# Mutating a nanobody against bacterial acylphosphatase

The target was a bacterial acylphosphatase, a small enzyme that hydrolyses acyl phosphates.

Target sequence: MNANAHVTIRIRGRVQGVLFRHAAKREAETLGITGFVRNESDGSVYIEAEGKRDALRTFTDWCRKGPMFARVDSVEIRNGTIKHFPDFRAS

Starting binder, a 117-residue nanobody (VHH): QLQLVESGGGLVQAGGSMRLSCAASGSLFSIAAGWHRQAPGKQRELVAAISGSDALYDDSVKGRFTISRDNTKNTVYLQMNSLKVEDTAVYYCARVVKLRGERYEYWGQGTQVTVSS

This is the structural model for those sequences.
Amino acid sequence: MNANAHVTIRIRGRVQGVLFRHAAKREAETLGITGFVRNESDGSVYIEAEGKRDALRTFTDWCRKGPMFARVDSVEIRNGTIKHFPDFRAS
Amino acid sequence: QLQLVESGGGLVQAGGSMRLSCAASGSLFSIAAGWHRQAPGKQRELVAAISGSDALYDDSVKGRFTISRDNTKNTVYLQMNSLKVEDTAVYYCARVVKLRGERYEYWGQGTQVTVSS
Repeated sequence: MNANAHVTIRIRGRVQGVLFRHAAKREAETLGITGFVRNESDGSVYIEAEGKRDALRTFTDWCRKGPMFARVDSVEIRNGTIKHFPDFRAS
Repeated sequence: QLQLVESGGGLVQAGGSMRLSCAASGSLFSIAAGWHRQAPGKQRELVAAISGSDALYDDSVKGRFTISRDNTKNTVYLQMNSLKVEDTAVYYCARVVKLRGERYEYWGQGTQVTVSS
């Protein structure tokens, strides 16, 4: 249950220009999650996140809501290979 | 209905300070408020948001801008210090209201902020 895992997350909707990356970094740091978040040219937000499985569940649940000015239409989550990120970066 | 009126904009020299106000007419309380800005030729972007006492800032304004609100006056403020020419934009106040599970956004008409070198 608490073994480290890696997930990729793609978030679609009105999710760019709403401080999504800043909010995601804050949430990830609170949960002890490492990885990164970036805006994609198709308007989506892309995240790779590593951490304990219960923390990742909490983080992905947060992504379905986003910060207050976001409108999240869909969240696609896939398992991935551990990459051992040292921190969580917004770019 | 909620109507938002921004005030406090104008012309200021780089390095200066300015405070924007966003007064709401009506009885609805917002669960969140934010300031967006739109510079010429750019997309509108959220630069500061507040929900309860929790505030979030874009990196470009962090440490220089402070969002706050006075619930007794139903007013949201943006204190802008150490202003740069790059802060030149129309600034829009936005509020989020949640009623019976439904989410509504209300927007002001904008106030111009011009920072001269």

The site on the target comprised two loop segments, Gly17–Leu19 and Gly66–Ala70, together with the helix residues His22, Ala23, Arg26 and Lys65 and the strand residue Arg14. Numbering is sequential along each chain and follows no antibody scheme. Every mutation was made in the binder, on the running best. All structures and binding outcomes here were computed, and none was measured.

## 1. Ala33→Met and Asp58→Tyr

Ala33 in CDR1 grazed target Phe69, and Asp58 in CDR2 rested against target Leu19. According to the prediction, this variant bound far worse than the running best, then the starting design. It could not be placed reliably on the target. Either larger side chain may have crowded the interface, and both were dropped.

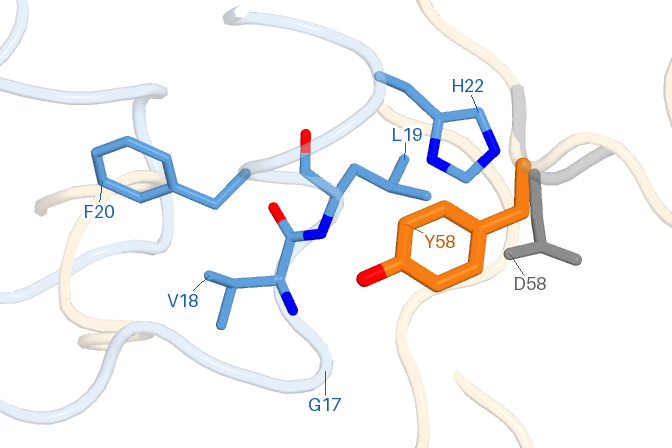
Asp58→Tyr laid onto the earlier pose near target Leu19 and His22, with the old side chain gray, the new one orange and target residues blue. Throughout, dashed lines are the polar contacts of just the one model drawn; the text counts only contacts that most of the models share.

## 2. Asp54→Ser and Glu105→Val

Asp54 in CDR2 formed a salt bridge with target Arg26, as Glu105 in CDR3 did with target Arg14. The variant was predicted to bind about as strongly as the running best and was not kept. Ser54 hydrogen-bonded to Arg26, and Val105 met target Phe69. Binder Arg103 settled against target Met68, no longer close to the like-charged Arg14. These gains may have offset the lost salt bridges.

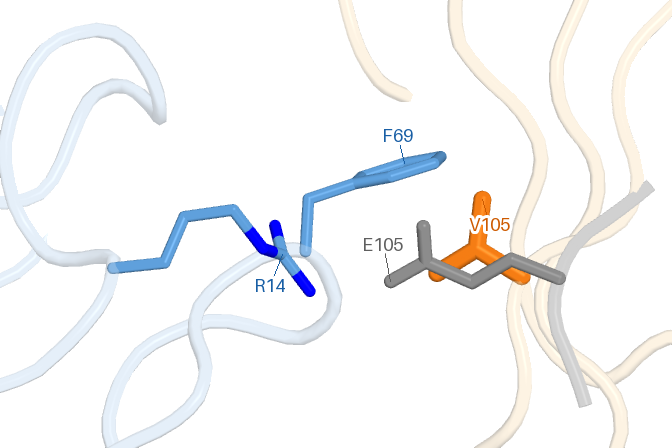
Glu105→Val with target Arg14 and Phe69.

## 3. Asp54→Ser

This variant changed only Asp54, the salt-bridge partner of target Arg26. With serine swapped in, the modelled binder ended up binding much like the running best, which stayed unchanged. A hydrogen bond to Arg26 replaced the salt bridge, suggesting that this position did not need a negative charge.

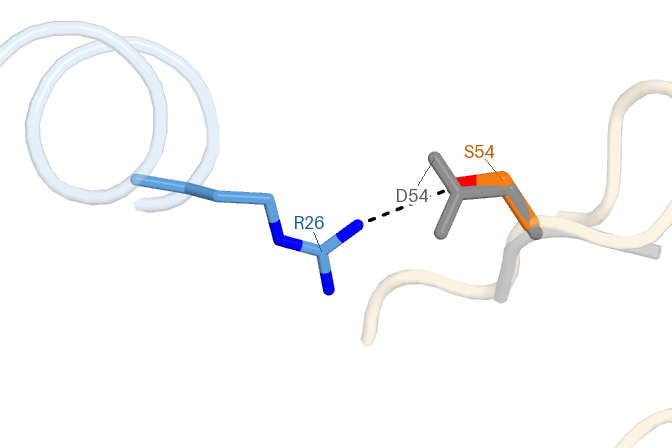
Asp54→Ser with target Arg26.

## 4. Ala55→Leu and Arg103→Leu

The backbone of Ala55 in CDR2 hydrogen-bonded to target Arg26. Arg103 in CDR3 hydrogen-bonded to the backbone of target Met68 but lay near the positive charge of target Arg14. The predicted call was worse binding, and the pair was dropped. The binder adopted a different pose, with Leu103 against target His22 and Ala23 and Leu55 making no lasting contact. Either mutation could have unsettled the original arrangement.

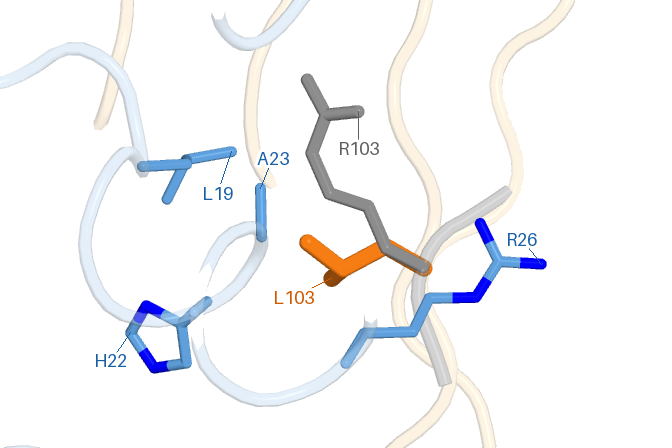
Arg103→Leu, with the old binder laid onto the new pose, near target Leu19, His22, Ala23 and Arg26.

## 5. Glu105→Ile

Glu105 was paired with target Arg14 in a salt bridge. For this variant, binding was expected to be stronger than the running best's, and Ile105 was carried forward. It lay against target Phe69, while binder Arg103 lost its closeness to Arg14, contacted target Met68 and added a hydrogen bond to the backbone of target Pro67. Isoleucine is one carbon larger than the valine of variant 2 and may have covered the aromatic ring better.

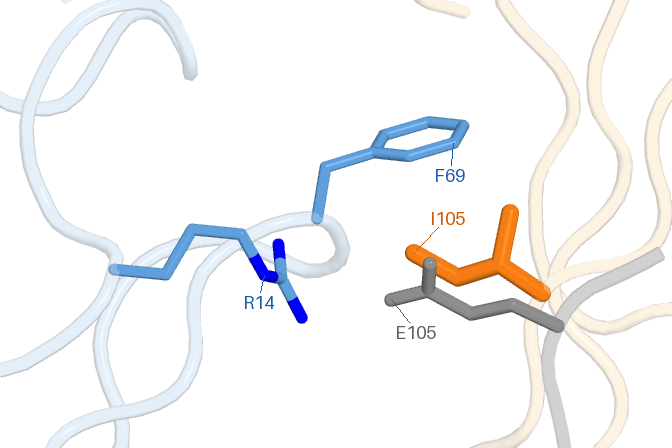
Glu105→Ile with target Arg14 and Phe69.

## 6. Val96→Trp

Val96 in CDR3 sat against target Phe69. For the binder carrying tryptophan here, predicted association was strongly disfavored relative to the running best, so valine stayed. No dependable binding geometry emerged. The indole was probably too large for the space beside Phe69.

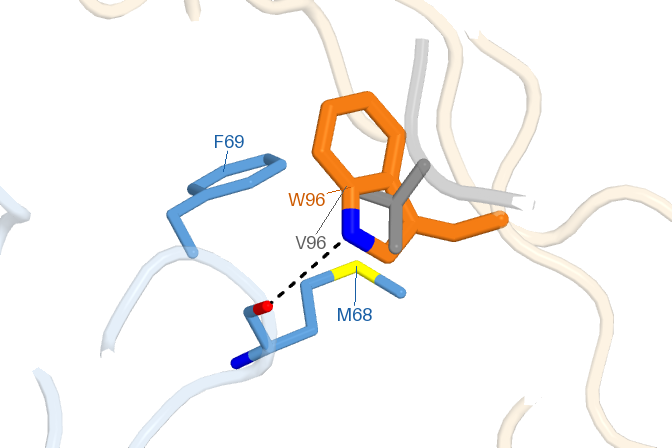
Val96→Trp with target Met68 and Phe69.

## 7. Ala33→Arg and Asp54→Glu

Ala33 made glancing contact with target Phe69, and Asp54 formed its salt bridge with target Arg26. According to the prediction, the variant bound far worse than the running best, and it was discarded. Arg33 still grazed Phe69 and Glu54 kept the salt bridge, so the contacts did not explain the loss.

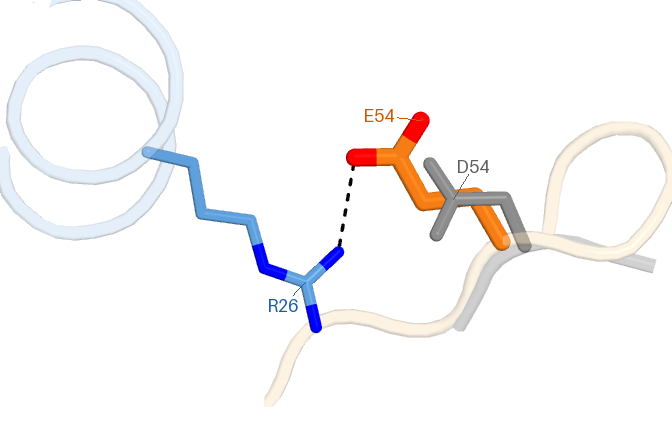
Asp54→Glu with target Arg26.

## 8. Leu56→Trp

In the running best, Leu56 in CDR2 lay against target Ala23 and Arg26. The variant was computed to bind far less strongly, and leucine was retained. Its placement on the target was uncertain. A bulky, rigid ring may not have fitted against the helix as leucine did.

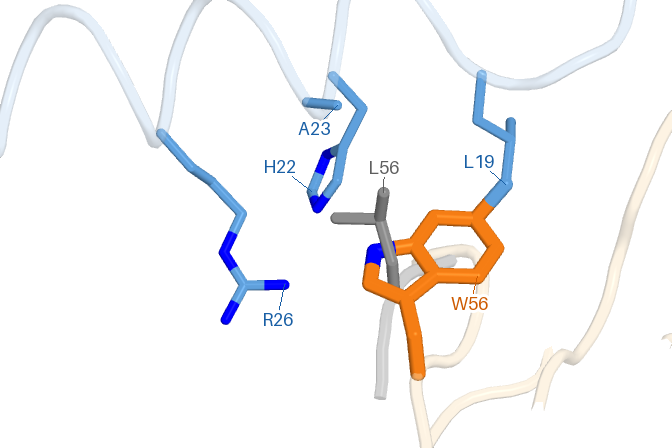
Leu56→Trp with target Leu19, His22, Ala23 and Arg26.

## 9. Asp58→Ser and Val96→Met

Asp58 contacted target Leu19, and Val96 contacted target Phe69. With both swapped, the design ended up a weaker predicted binder and was set aside. Ser58 only brushed target Leu19 and His22, while Met96 stayed against Phe69. Binder Arg103 lost its hydrogen bond to target Pro67 and its packing with target Met68. Looser contact in either region could have accounted for the decline.

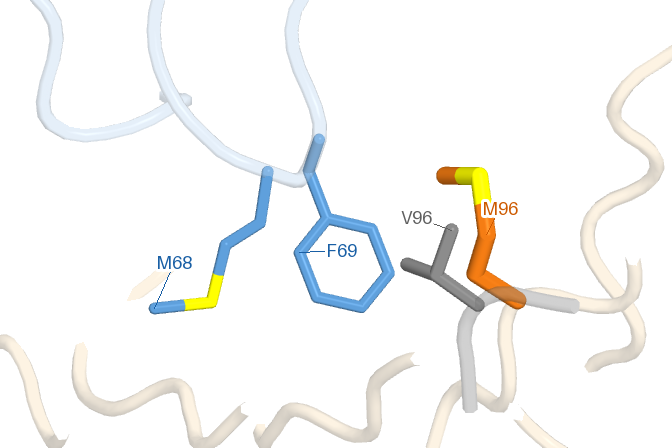
Val96→Met with target Met68 and Phe69.

## 10. Arg103→Phe

Arg103 hydrogen-bonded to the backbone of target Pro67 and Met68 and also leaned on Met68. The predicted call was far worse binding, so arginine stayed. The variant had no reliable pose. Phenylalanine's side chain cannot donate hydrogen bonds, and the mutation probably removed an anchor on this target loop.

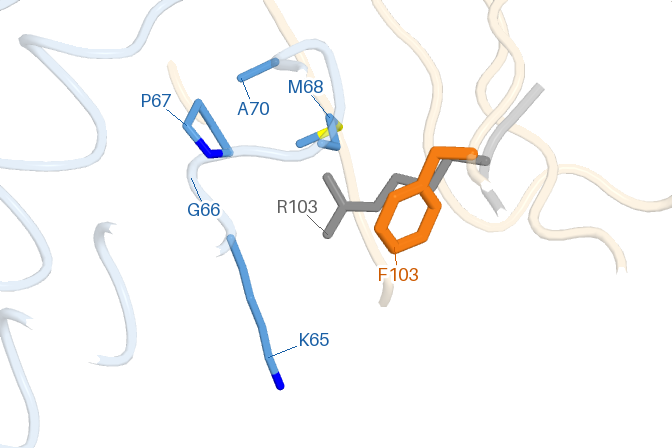
Arg103→Phe with target Lys65, Gly66, Pro67, Met68 and Ala70.

## 11. Ser51→Trp and Asp54→Ser

Ser51 in CDR2 scarcely reached target Met68, and Asp54 was paired with target Arg26. Binding was expected to be stronger than the running best's, and both mutations were carried forward. Trp51 lay against Met68, while Ser54 kept only a faint contact with Arg26. Aromatic rings pair well with methionine, and Asp54→Ser had been neutral in the starting design. That pointed to the tryptophan, although it was never tried alone.

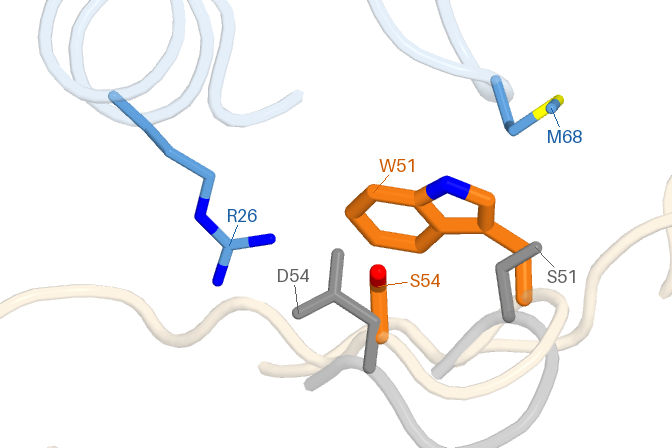
Ser51→Trp and Asp54→Ser with target Arg26 and Met68.

## 12. Ala55→Asp and Arg103→Tyr

Ala55 made its backbone hydrogen bond to target Arg26. Arg103 now hydrogen-bonded to the backbone of target Lys65, Gly66 and Pro67 and rested against target Lys65 and Met68. For the binder carrying this pair, modelled association was strongly disfavored relative to the running best, and neither mutation was kept. No trustworthy complex emerged. Tyrosine probably could not reproduce arginine's hydrogen bonds, though Asp55 may also have contributed.

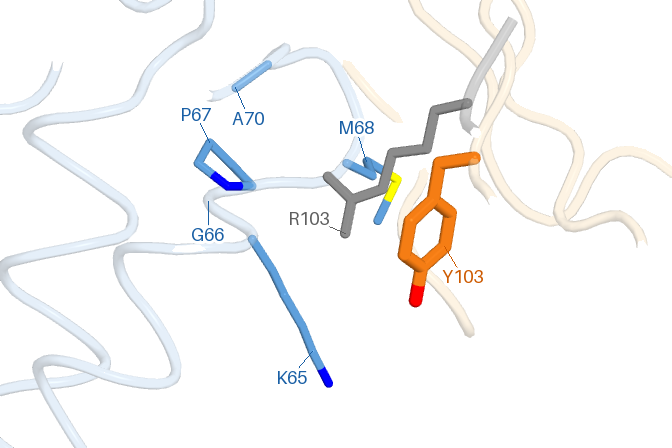
Arg103→Tyr with target Lys65, Gly66, Pro67, Met68 and Ala70.

## 13. Lys98→Met

Lys98 in CDR3 sat near the like-charged target Lys65. According to the prediction, the variant bound much the same as the running best, and it was not adopted. Met98 made no persistent target contact. Any repulsion between the two flexible lysines had probably cost little.

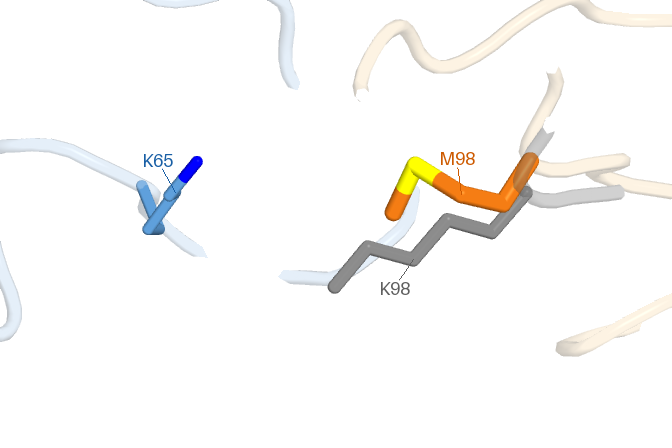
Lys98→Met with target Lys65.

## 14. Phe29→Lys

Phe29 in CDR1 had no consistent contact with the target. The variant was predicted to bind about as strongly as the running best, which stayed in place. Lys29 did not engage the target either, so this position appeared to lie outside the interface.

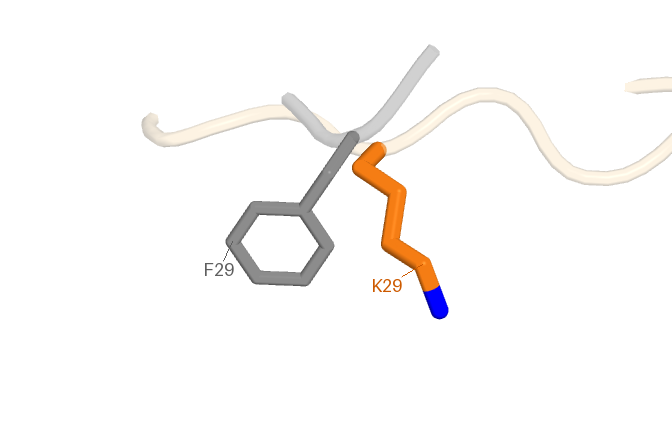
Phe29→Lys, with no target residue close enough to be drawn.

## 15. Asp58→Phe

Asp58 rested against target Leu19. With phenylalanine swapped in, the design ended up a weaker predicted binder, and aspartate was retained. Phe58 contacted both Leu19 and target His22, so lost contact did not explain the result. The position may have suited aspartate's size or charge.

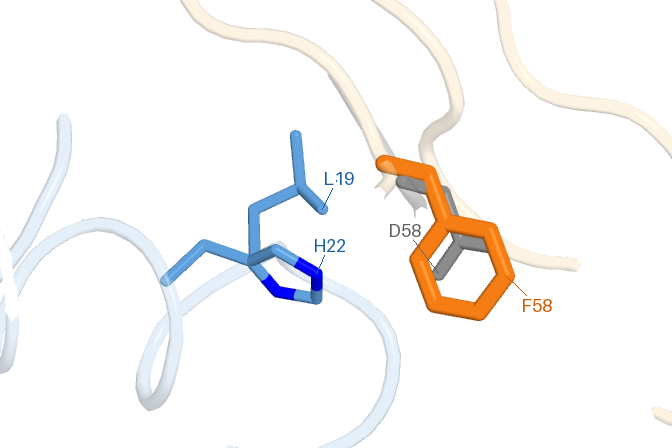
Asp58→Phe with target Leu19 and His22.

## 16. Ala49→Leu and Ala55→Thr

Ala49 in CDR2 touched target Phe69, and the backbone of Ala55 hydrogen-bonded to target Arg26. For this variant, binding was expected to be stronger than the running best's, and both mutations were kept. Leu49 and Thr55 preserved those contacts, and binder Ser54 gained a hydrogen bond to Arg26. Leucine may have filled more space around Phe69, or threonine may have steadied CDR2, but neither was tried alone.

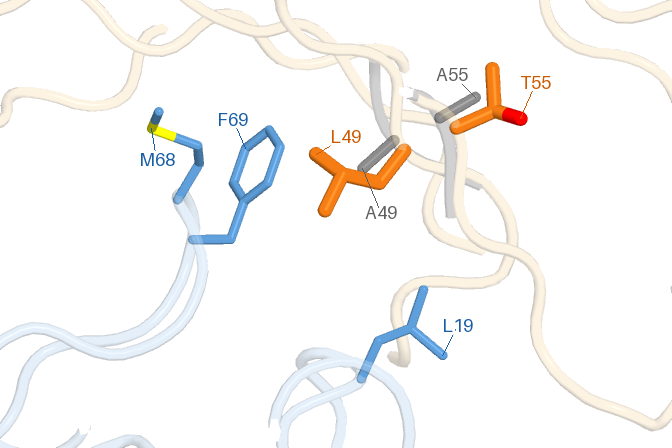
Ala49→Leu and Ala55→Thr with target Leu19, Met68 and Phe69.

## The final design

Variant 16 was the overall best, carrying Ala49→Leu, Ser51→Trp, Asp54→Ser, Ala55→Thr and Glu105→Ile. It was predicted to bind far better than the starting design, with a confidently modelled interface.

Final sequence: QLQLVESGGGLVQAGGSMRLSCAASGSLFSIAAGWHRQAPGKQRELVALIWGSSTLYDDSVKGRFTISRDNTKNTVYLQMNSLKVEDTAVYYCARVVKLRGERYIYWGQGTQVTVSS

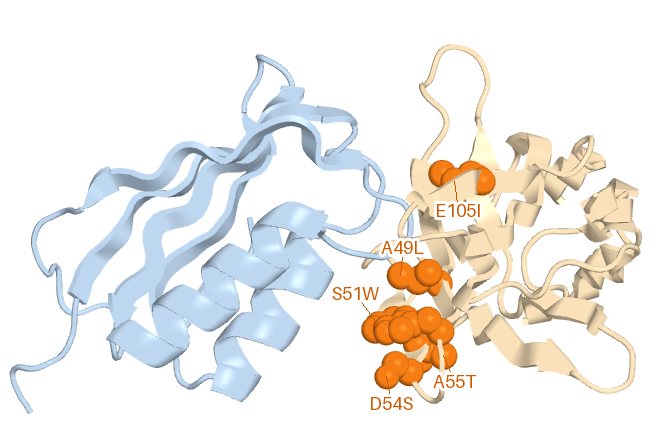
The final complex, with the target pale blue, the binder pale orange and side chains that differ from the start as orange spheres.

## What the predictions favored

The predictions favored a fitted hydrophobic surface around target Phe69 and Met68. Binder His36, Leu46, Leu49, Ala94, Val96 and Ile105 surrounded Phe69, while binder Ile31, Ala32, Trp51 and Val96 met Met68. At position 105, isoleucine against Phe69 was preferred to a salt bridge with target Arg14.

They also favored arginine at binder position 103, hydrogen-bonding to the target backbone from Lys65 to Pro67. Every variant that replaced it fared worse. Target Arg26 accepted either aspartate or serine at binder position 54, along with a backbone hydrogen bond from alanine or threonine at 55. Binder Leu56 and Asp58 covered target Leu19. Two framework hydrogen bonds persisted but were never probed, from binder Leu46 to target Gly17 and from binder Asp59 to target His22.

The clearest mutations to avoid were tryptophan at binder position 56 or 96 and phenylalanine at 58 or 103. Large residues at 33 were also suspect, although they were tried only alongside other mutations. Extra bulk accompanied better predicted binding at 49 and 51, so it seemed to help only where there was room for it.